# Editing a nanobody against a ChrR-like anti-ECF sigma factor

The target is a bacterial ChrR-like anti-ECF sigma factor: MNAQTVLAAALGNAPAALDWAPLRPDVAIAPVYRAADGGFTAAYLRYAPGARVPAHEHVGHELILVLEGAQSDPRGRYPAGSLVVNPPGSRHHVWSDEGCLVLIVWERPVRFLEDPAAVDRPGEQP

The binder starts as this nanobody, numbered sequentially along its chain: QVQLVESGGGLVQPGGSLRLSCAASGFSLSDRRYNWMGWFRQAPGQGLEAVAAISTDGGSTYYADSVKGRFTISRDNSKNTLYLQMNSLRAEDTAVYYCAAGSFFGFFDPGFVAYWGQGTLVTVSS

Co-folded model of the target and the binder:
Amino acid sequence: MNAQTVLAAALGNAPAALDWAPLRPDVAIAPVYRAADGGFTAAYLRYAPGARVPAHEHVGHELILVLEGAQSDPRGRYPAGSLVVNPPGSRHHVWSDEGCLVLIVWERPVRFLEDPAAVDRPGEQP
Amino acid sequence: QVQLVESGGGLVQPGGSLRLSCAASGFSLSDRRYNWMGWFRQAPGQGLEAVAAISTDGGSTYYADSVKGRFTISRDNSKNTLYLQMNSLRAEDTAVYYCAAGSFFGFFDPGFVAYWGQGTLVTVSS
Repeated sequence: MNAQTVLAAALGNAPAALDWAPLRPDVAIAPVYRAADGGFTAAYLRYAPGARVPAHEHVGHELILVLEGAQSDPRGRYPAGSLVVNPPGSRHHVWSDEGCLVLIVWERPVRFLEDPAAVDRPGEQP
Repeated sequence: QVQLVESGGGLVQPGGSLRLSCAASGFSLSDRRYNWMGWFRQAPGQGLEAVAAISTDGGSTYYADSVKGRFTISRDNSKNTLYLQMNSLRAEDTAVYYCAAGSFFGFFDPGFVAYWGQGTLVTVSS
């Protein structure tokens, strides 16, 4: 059952042909690989221009390779070609003014630090 | 154009039952392997809690420990409607219940919800 996963042209045109699905408002995901227990994940994420991800904590290691556009957090702006490693326990919020395409690898999903649904839900006006 | 519309909330005595419904449009659980629908709840002054979820990947279900054995999630594909049968209700079940949907099963954090309903209030009071 442990077959190798190969995605040709992963830095080229492969992401355009994947089955993109919404992950959260303004952020889409196209999975490449998931461990059977749902922990380890490799996927592409696409941020629409102006997308934001609220403050969160990295539970495991997270690796992000920026392929197009740029992704930002309070420490800086990471244009295409940037490789970002977020170790366990680190925290930030993330945005992308122009939008971006990234390849992401999670040891484990992040944990959100505030109620992100208070911004996302229609009935949860500040 | 995805809409999730909850109904079925109300006032009920401890030990009673309610059935919540969530009618979906523009989203189908069966369209993608990792699609899921589920329920979150928020008691006054508390954060969101994942209650139950169901996905197309093998018919997998999730239940929070606090509701396991009392609540049952189900769906009716012909009506594109999700149900939560809540039995043996307790005062601690008092909350606004939100229908939620996403495209990446296994991440039951509210930050990974792609679409939210408006919420329906459940009050359990003696």

Every structure and outcome here is a computed prediction, untested by experiment.

## Phe107Met and Ala114Trp

Would Phe107Met with Ala114Trp be a step backward for this binder? Yes, predicted binding worsens, so the starting design remains the running best.

In the binder's CDR3 loop, Phe107 rests against target Trp106 and Pro109, and Ala114 against target Pro22. The mutant cannot be placed reliably on the target. Losing an aromatic ring or crowding a small residue's niche could each be responsible.

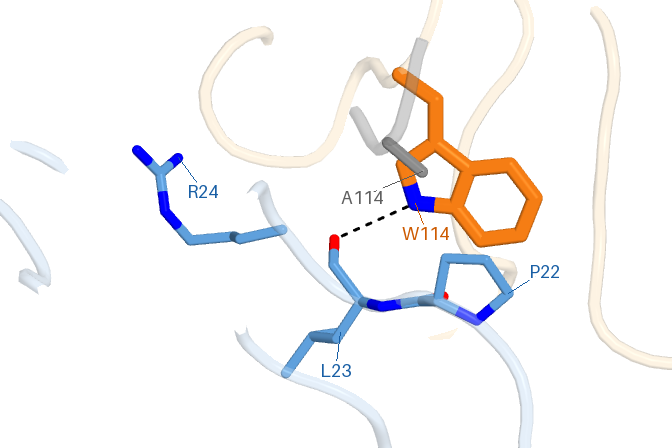
Ala114Trp beside target Pro22, Leu23 and Arg24, with the old side chain gray, the new one orange and target residues blue. These views use one predicted model apiece and draw its polar contacts as dashes; the text goes by what most predictions agree on, which may be fewer bonds.

## Phe112Leu and Val113Gln

Does pairing Phe112Leu with Val113Gln hurt binding? Yes, it is predicted to hurt, and both edits are dropped.

Binder Phe112, in CDR3, nestles among target Leu23, Trp106, Pro109, Val110 and Phe112, while its neighbor Val113 only grazes target Leu23, Arg24 and Pro25. No dependable binding arrangement emerges for the mutant. Leucine may fill that hydrophobic patch less fully, though the polar glutamine could also contribute.

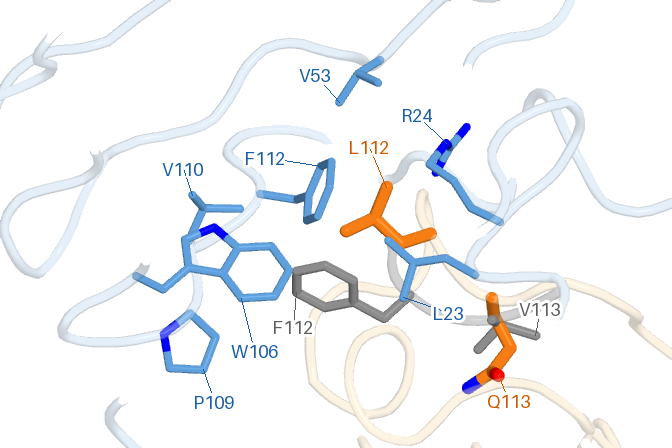
Phe112Leu and Val113Gln, laid onto the earlier design's pose, near target Leu23, Arg24, Trp106 and Phe112.

## Asp109Ile, Ala114Ile and Tyr115Val

If the mutant with Asp109Ile, Ala114Ile and Tyr115Val were built, would it beat the running best? Probably not; it is expected to fall short and is set aside.

Binder Asp109 lies against target Phe112 and hydrogen-bonds to its backbone, while binder Ala114 and Tyr115 meet target Pro22. Isoleucine cannot make a side-chain hydrogen bond, and valine lacks tyrosine's flat face for proline. Either loss might matter, but the mutant's placement is too uncertain to tell.

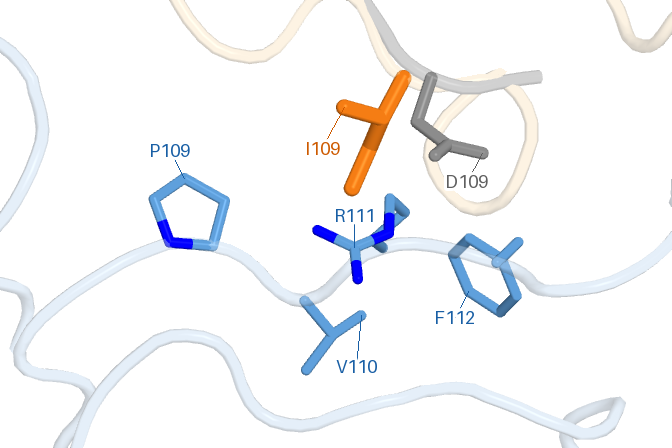
Asp109Ile beside target Pro109, Val110, Arg111 and Phe112.

## Gly102Thr, Ser103Val and Phe112Met

Would Gly102Thr, Ser103Val and Phe112Met set the binder back? Yes, modelled binding worsens, and the running best stands.

Within CDR3, Gly102 has no steady partner, Ser103 hydrogen-bonds to the backbone of target Pro22, and Phe112 occupies the hydrophobic patch. The mutant finds no convincing fit. Branched residues may constrain the loop, or methionine may be a poor substitute for the ring.

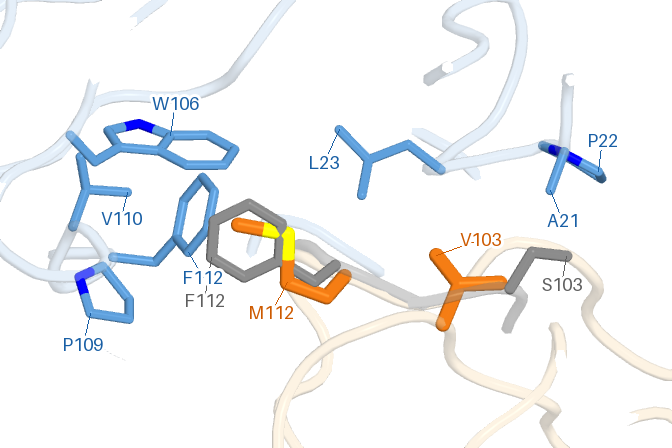
Phe112Met and Ser103Val near target Pro22, Leu23, Trp106 and Phe112.

## Val113Ala

Does Val113Ala hurt binding? No, predicted binding is essentially unchanged, and the running best keeps valine.

Alanine skims target Leu23, Arg24 and Pro25 just as valine does, suggesting that valine's extra carbons add little. Binder Asp109 also loses its hydrogen bond and packing with target Phe112, at no evident cost.

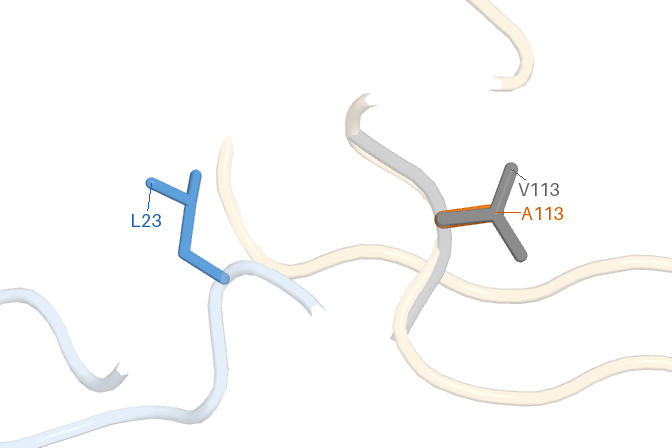
Val113Ala beside target Leu23.

## Tyr34Leu, Asn35Gln and Phe112Trp

Assuming the mutant with Tyr34Leu, Asn35Gln and Phe112Trp were built, would it outdo the running best? Most likely, yes: predicted binding improves, and it becomes the running best.

Neither original CDR1 residue holds a steady contact, but Leu34 now leans on target Pro22 and Gln35 brushes target Arg34. Binder Trp112 keeps target Leu23, Val110 and Phe112 as partners, without Trp106 and Pro109. Hydrogen bonds from binder Phe105 to target Arg34 and binder Asp109 to target Phe112 disappear. The new nonpolar contact with proline may help, but no edit can be credited alone.

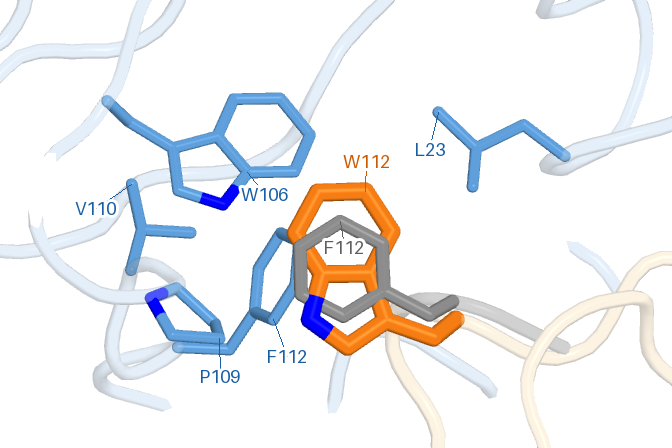
Phe112Trp among target Leu23, Trp106, Pro109, Val110 and Phe112.

## Leu29Ile and Ser103Ala

Would Leu29Ile with Ser103Ala be a step backward? No, the prediction is a step forward, and both edits are kept.

CDR1 position 29 has no lasting target contact with either side chain. Binder Ala103 gives up serine's hydrogen bond to the backbone of target Pro22 and touches that residue only lightly. These contacts do not explain the gain.

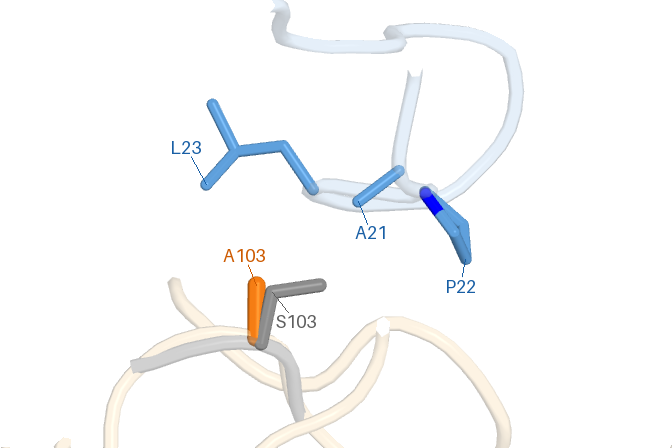
Ser103Ala beside target Ala21, Pro22 and Leu23.

## Gly106Asp

Does Gly106Asp hurt binding? No, it is predicted to help, and it joins the running best.

Neither residue at this CDR3 position steadily touches the target here. Binder Trp112 gains target Arg24 and loses Pro109, a contact that comes and goes between designs, while binder Asp109 leaves target Phe112. The cause is unclear, though aspartate might restrain the loop or complement positive charge on the target.

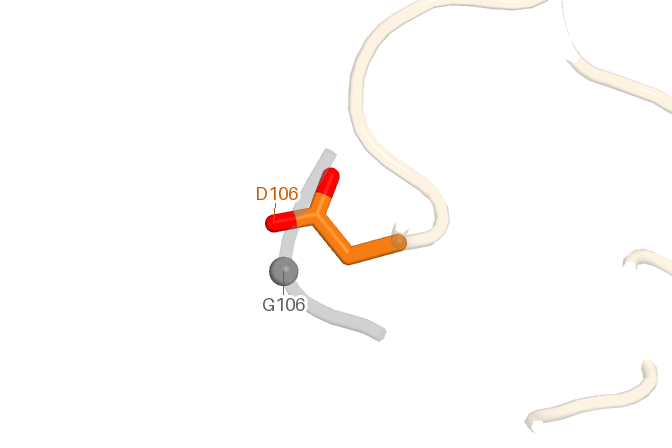
Gly106Asp, with no target residue near enough to draw.

## Arg33Ser, Val113Leu and Tyr115Trp

Would a mutant built with Arg33Ser, Val113Leu and Tyr115Trp beat the running best? Probably not; it is predicted to fall far short and is discarded.

Arg33, in CDR1, hydrogen-bonds to the backbone of target Trp20 and lies along target Ala21. Binder Val113 is peripheral, and binder Tyr115 sits against target Pro22. The mutant has no trustworthy position on the target. Serine is probably too short to replace arginine, but the two enlarged side chains could also interfere.

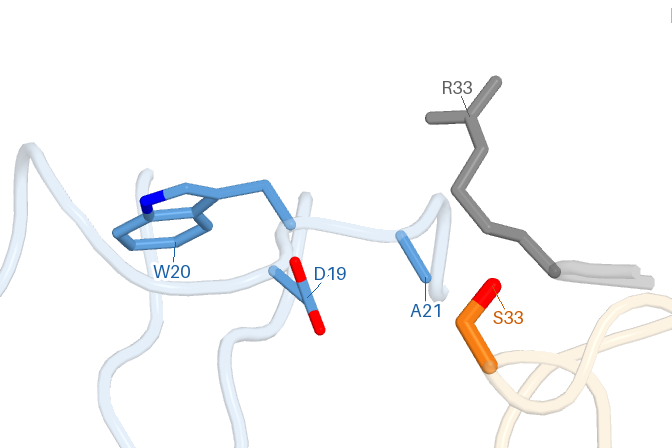
Arg33Ser beside target Asp19, Trp20 and Ala21.

## Phe104Asn

Would Phe104Asn be a step backward? Yes, computed binding worsens, so phenylalanine stays.

In the running best, this CDR3 residue presses against target Leu23, Ile29, Pro31 and Arg34, and its backbone hydrogen-bonds to that arginine. Asparagine retains only a glancing contact with the arginine. A small polar side chain seems unable to cover this largely nonpolar surface.

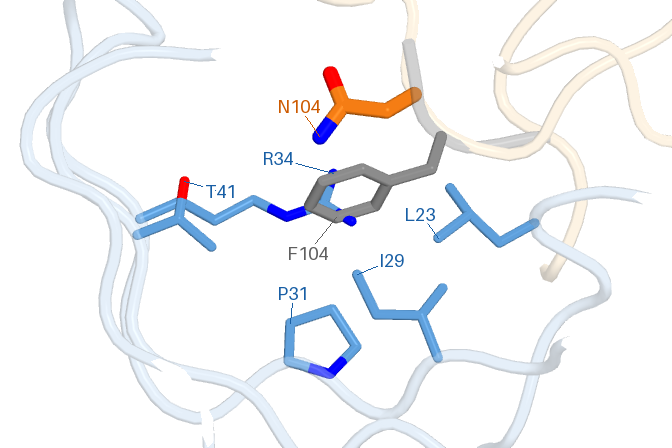
Phe104Asn among target Leu23, Ile29, Pro31, Arg34 and Thr41.

## Ala114Met

Does Ala114Met hurt binding? Yes, it is predicted to hurt badly, and alanine is retained.

Alanine contacts only target Pro22, whereas methionine also reaches target Arg24 and Pro25. Binder framework residue Tyr98 even gains a hydrogen bond to target Arg121. More contacts need not mean a better fit: this position may have little room, consistent with the setbacks in mutants carrying tryptophan or isoleucine here.

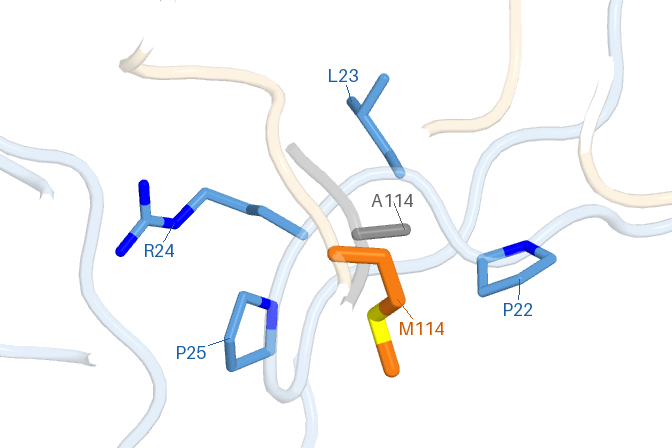
Ala114Met beside target Pro22, Leu23, Arg24 and Pro25.

## Phe105Met and Val113Leu

Assuming Phe105Met and Val113Leu were built in, would the mutant beat the running best? Probably not; it is expected to trail by a wide margin, and neither edit is kept.

Binder Phe105 spans target Leu23, Trp106 and Pro109, but methionine misses Leu23. Binder Leu113 stays as marginal as valine, and framework Gln42 loses its hydrogen bond to target Arg121. The lost ring may matter, although Val113Leu also appears in an earlier large setback.

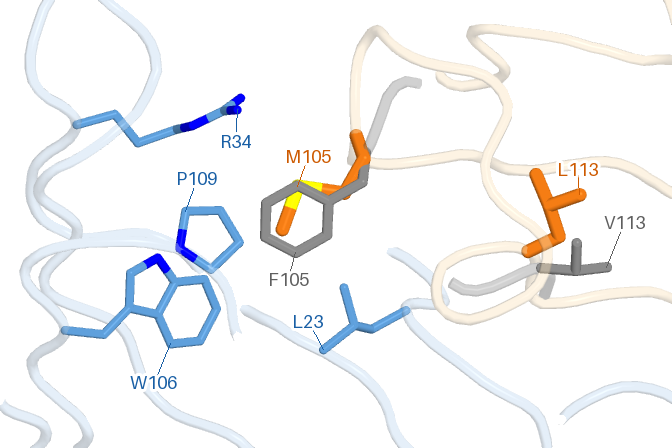
Phe105Met and Val113Leu near target Leu23, Arg34, Trp106 and Pro109.

## Trp112Phe

Would Trp112Phe be a step backward? No, in the prediction it is more like standing still, and tryptophan stays.

Both rings contact target Leu23 and Phe112. Tryptophan adds target Arg24 and Val110, while phenylalanine adds target Pro109. Either aromatic seems adequate, hinting that the earlier gain involving Phe112Trp may owe more to the accompanying CDR1 edits.

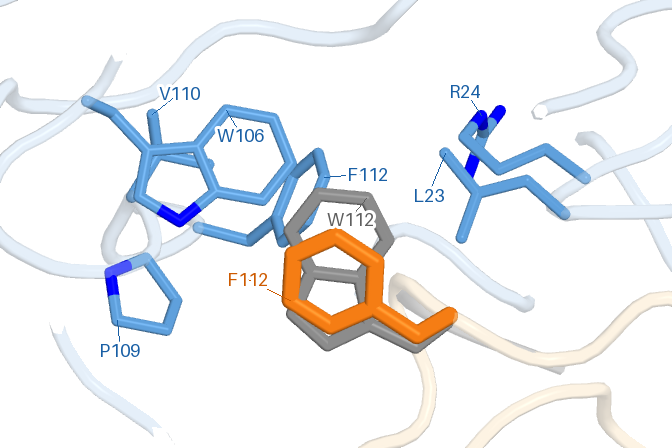
Trp112Phe among target Leu23, Arg24, Trp106, Pro109, Val110 and Phe112.

## Phe107Tyr

Does Phe107Tyr hurt binding? No, it helps modelled binding, and this mutant becomes the running best.

By this stage, binder Phe107 has no persistent target contact. Tyrosine settles against target Gly38, Trp106 and Pro109, hydrogen-bonding to that glycine's backbone and to the tryptophan. Its added hydroxyl plausibly anchors the ring. Elsewhere, binder Leu48 gains target Ala117, and binder Trp112 trades target Arg24 for Pro109.

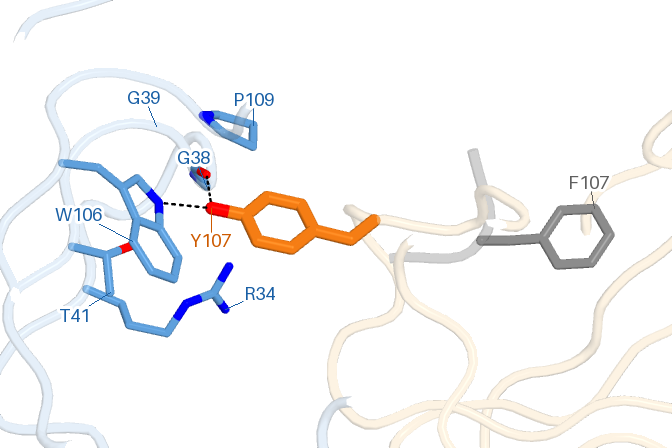
Phe107Tyr, with the old binder laid onto the new pose, near target Gly38, Trp106 and Pro109.

## Asp106Lys and Val113Phe

If built, would the mutant with Asp106Lys and Val113Phe beat the running best? Probably not; predicted binding is far weaker, and both edits are dropped.

In the running best, binder Asp106 now forms a salt bridge with target Arg34. Lysine has no steady partner, and binder Phe113 remains at the fringe. The binder shifts: its Tyr107 loses target Gly38 and the hydrogen bond to target Trp106, while its Leu48 gains contacts with target Asp115 and Pro116, and its Phe105 with target Trp106. Charge reversal is a plausible cause, but so is bulk at binder position 113.

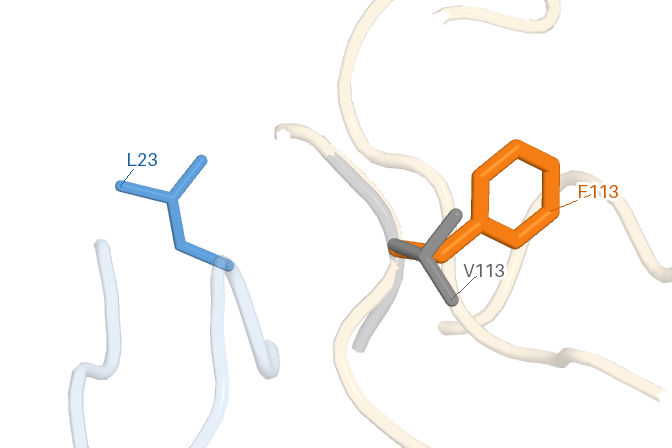
Val113Phe beside target Leu23.

## The resulting design

The overall best carries Leu29Ile, Tyr34Leu, Asn35Gln, Ser103Ala, Gly106Asp, Phe107Tyr and Phe112Trp. It is predicted to bind far better than the start, with a confidently modelled interface.

Its sequence is: QVQLVESGGGLVQPGGSLRLSCAASGFSISDRRLQWMGWFRQAPGQGLEAVAAISTDGGSTYYADSVKGRFTISRDNSKNTLYLQMNSLRAEDTAVYYCAAGAFFDYFDPGWVAYWGQGTLVTVSS

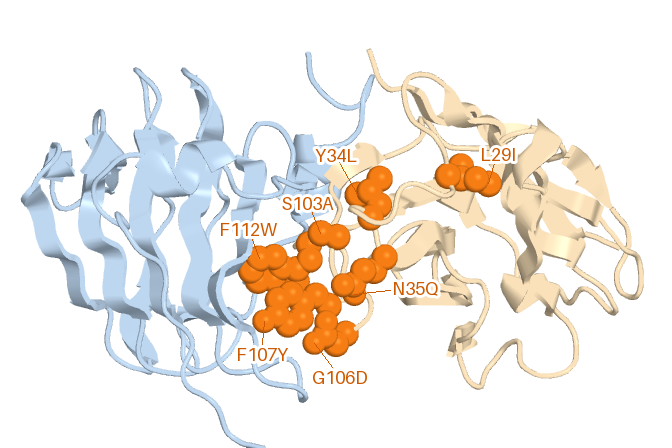
The whole final complex, with the target pale blue, the binder pale orange and side chains that differ from the start as orange spheres.

## What this target wants

The predictions favor an aromatic CDR3 covering the target's nonpolar surface. Binder Phe104 suits target Leu23, Ile29 and Pro31, and either tryptophan or phenylalanine at binder position 112 suits target Leu23 and Phe112. Tyrosine at binder position 107 adds hydrogen bonds to target Gly38 and Trp106, while aspartate at binder position 106 complements target Arg34.

Around this core, the best model places binder Arg33 at the backbone of target Trp20, and binder Leu34, Ala114 and Tyr115 around target Pro22. The binder's framework residues Leu48, Tyr98, Trp116 and Gln118 meet the target between Asp115 and Pro122, though no edit tests them.

The predictions argue most directly against enlarging binder Ala114 or making Phe104 small and polar. Less certainly, because the edits come in combinations, they also disfavor lysine at binder position 106, anything larger than valine at 113, shortening Arg33, and removing the rings at 105 or 112.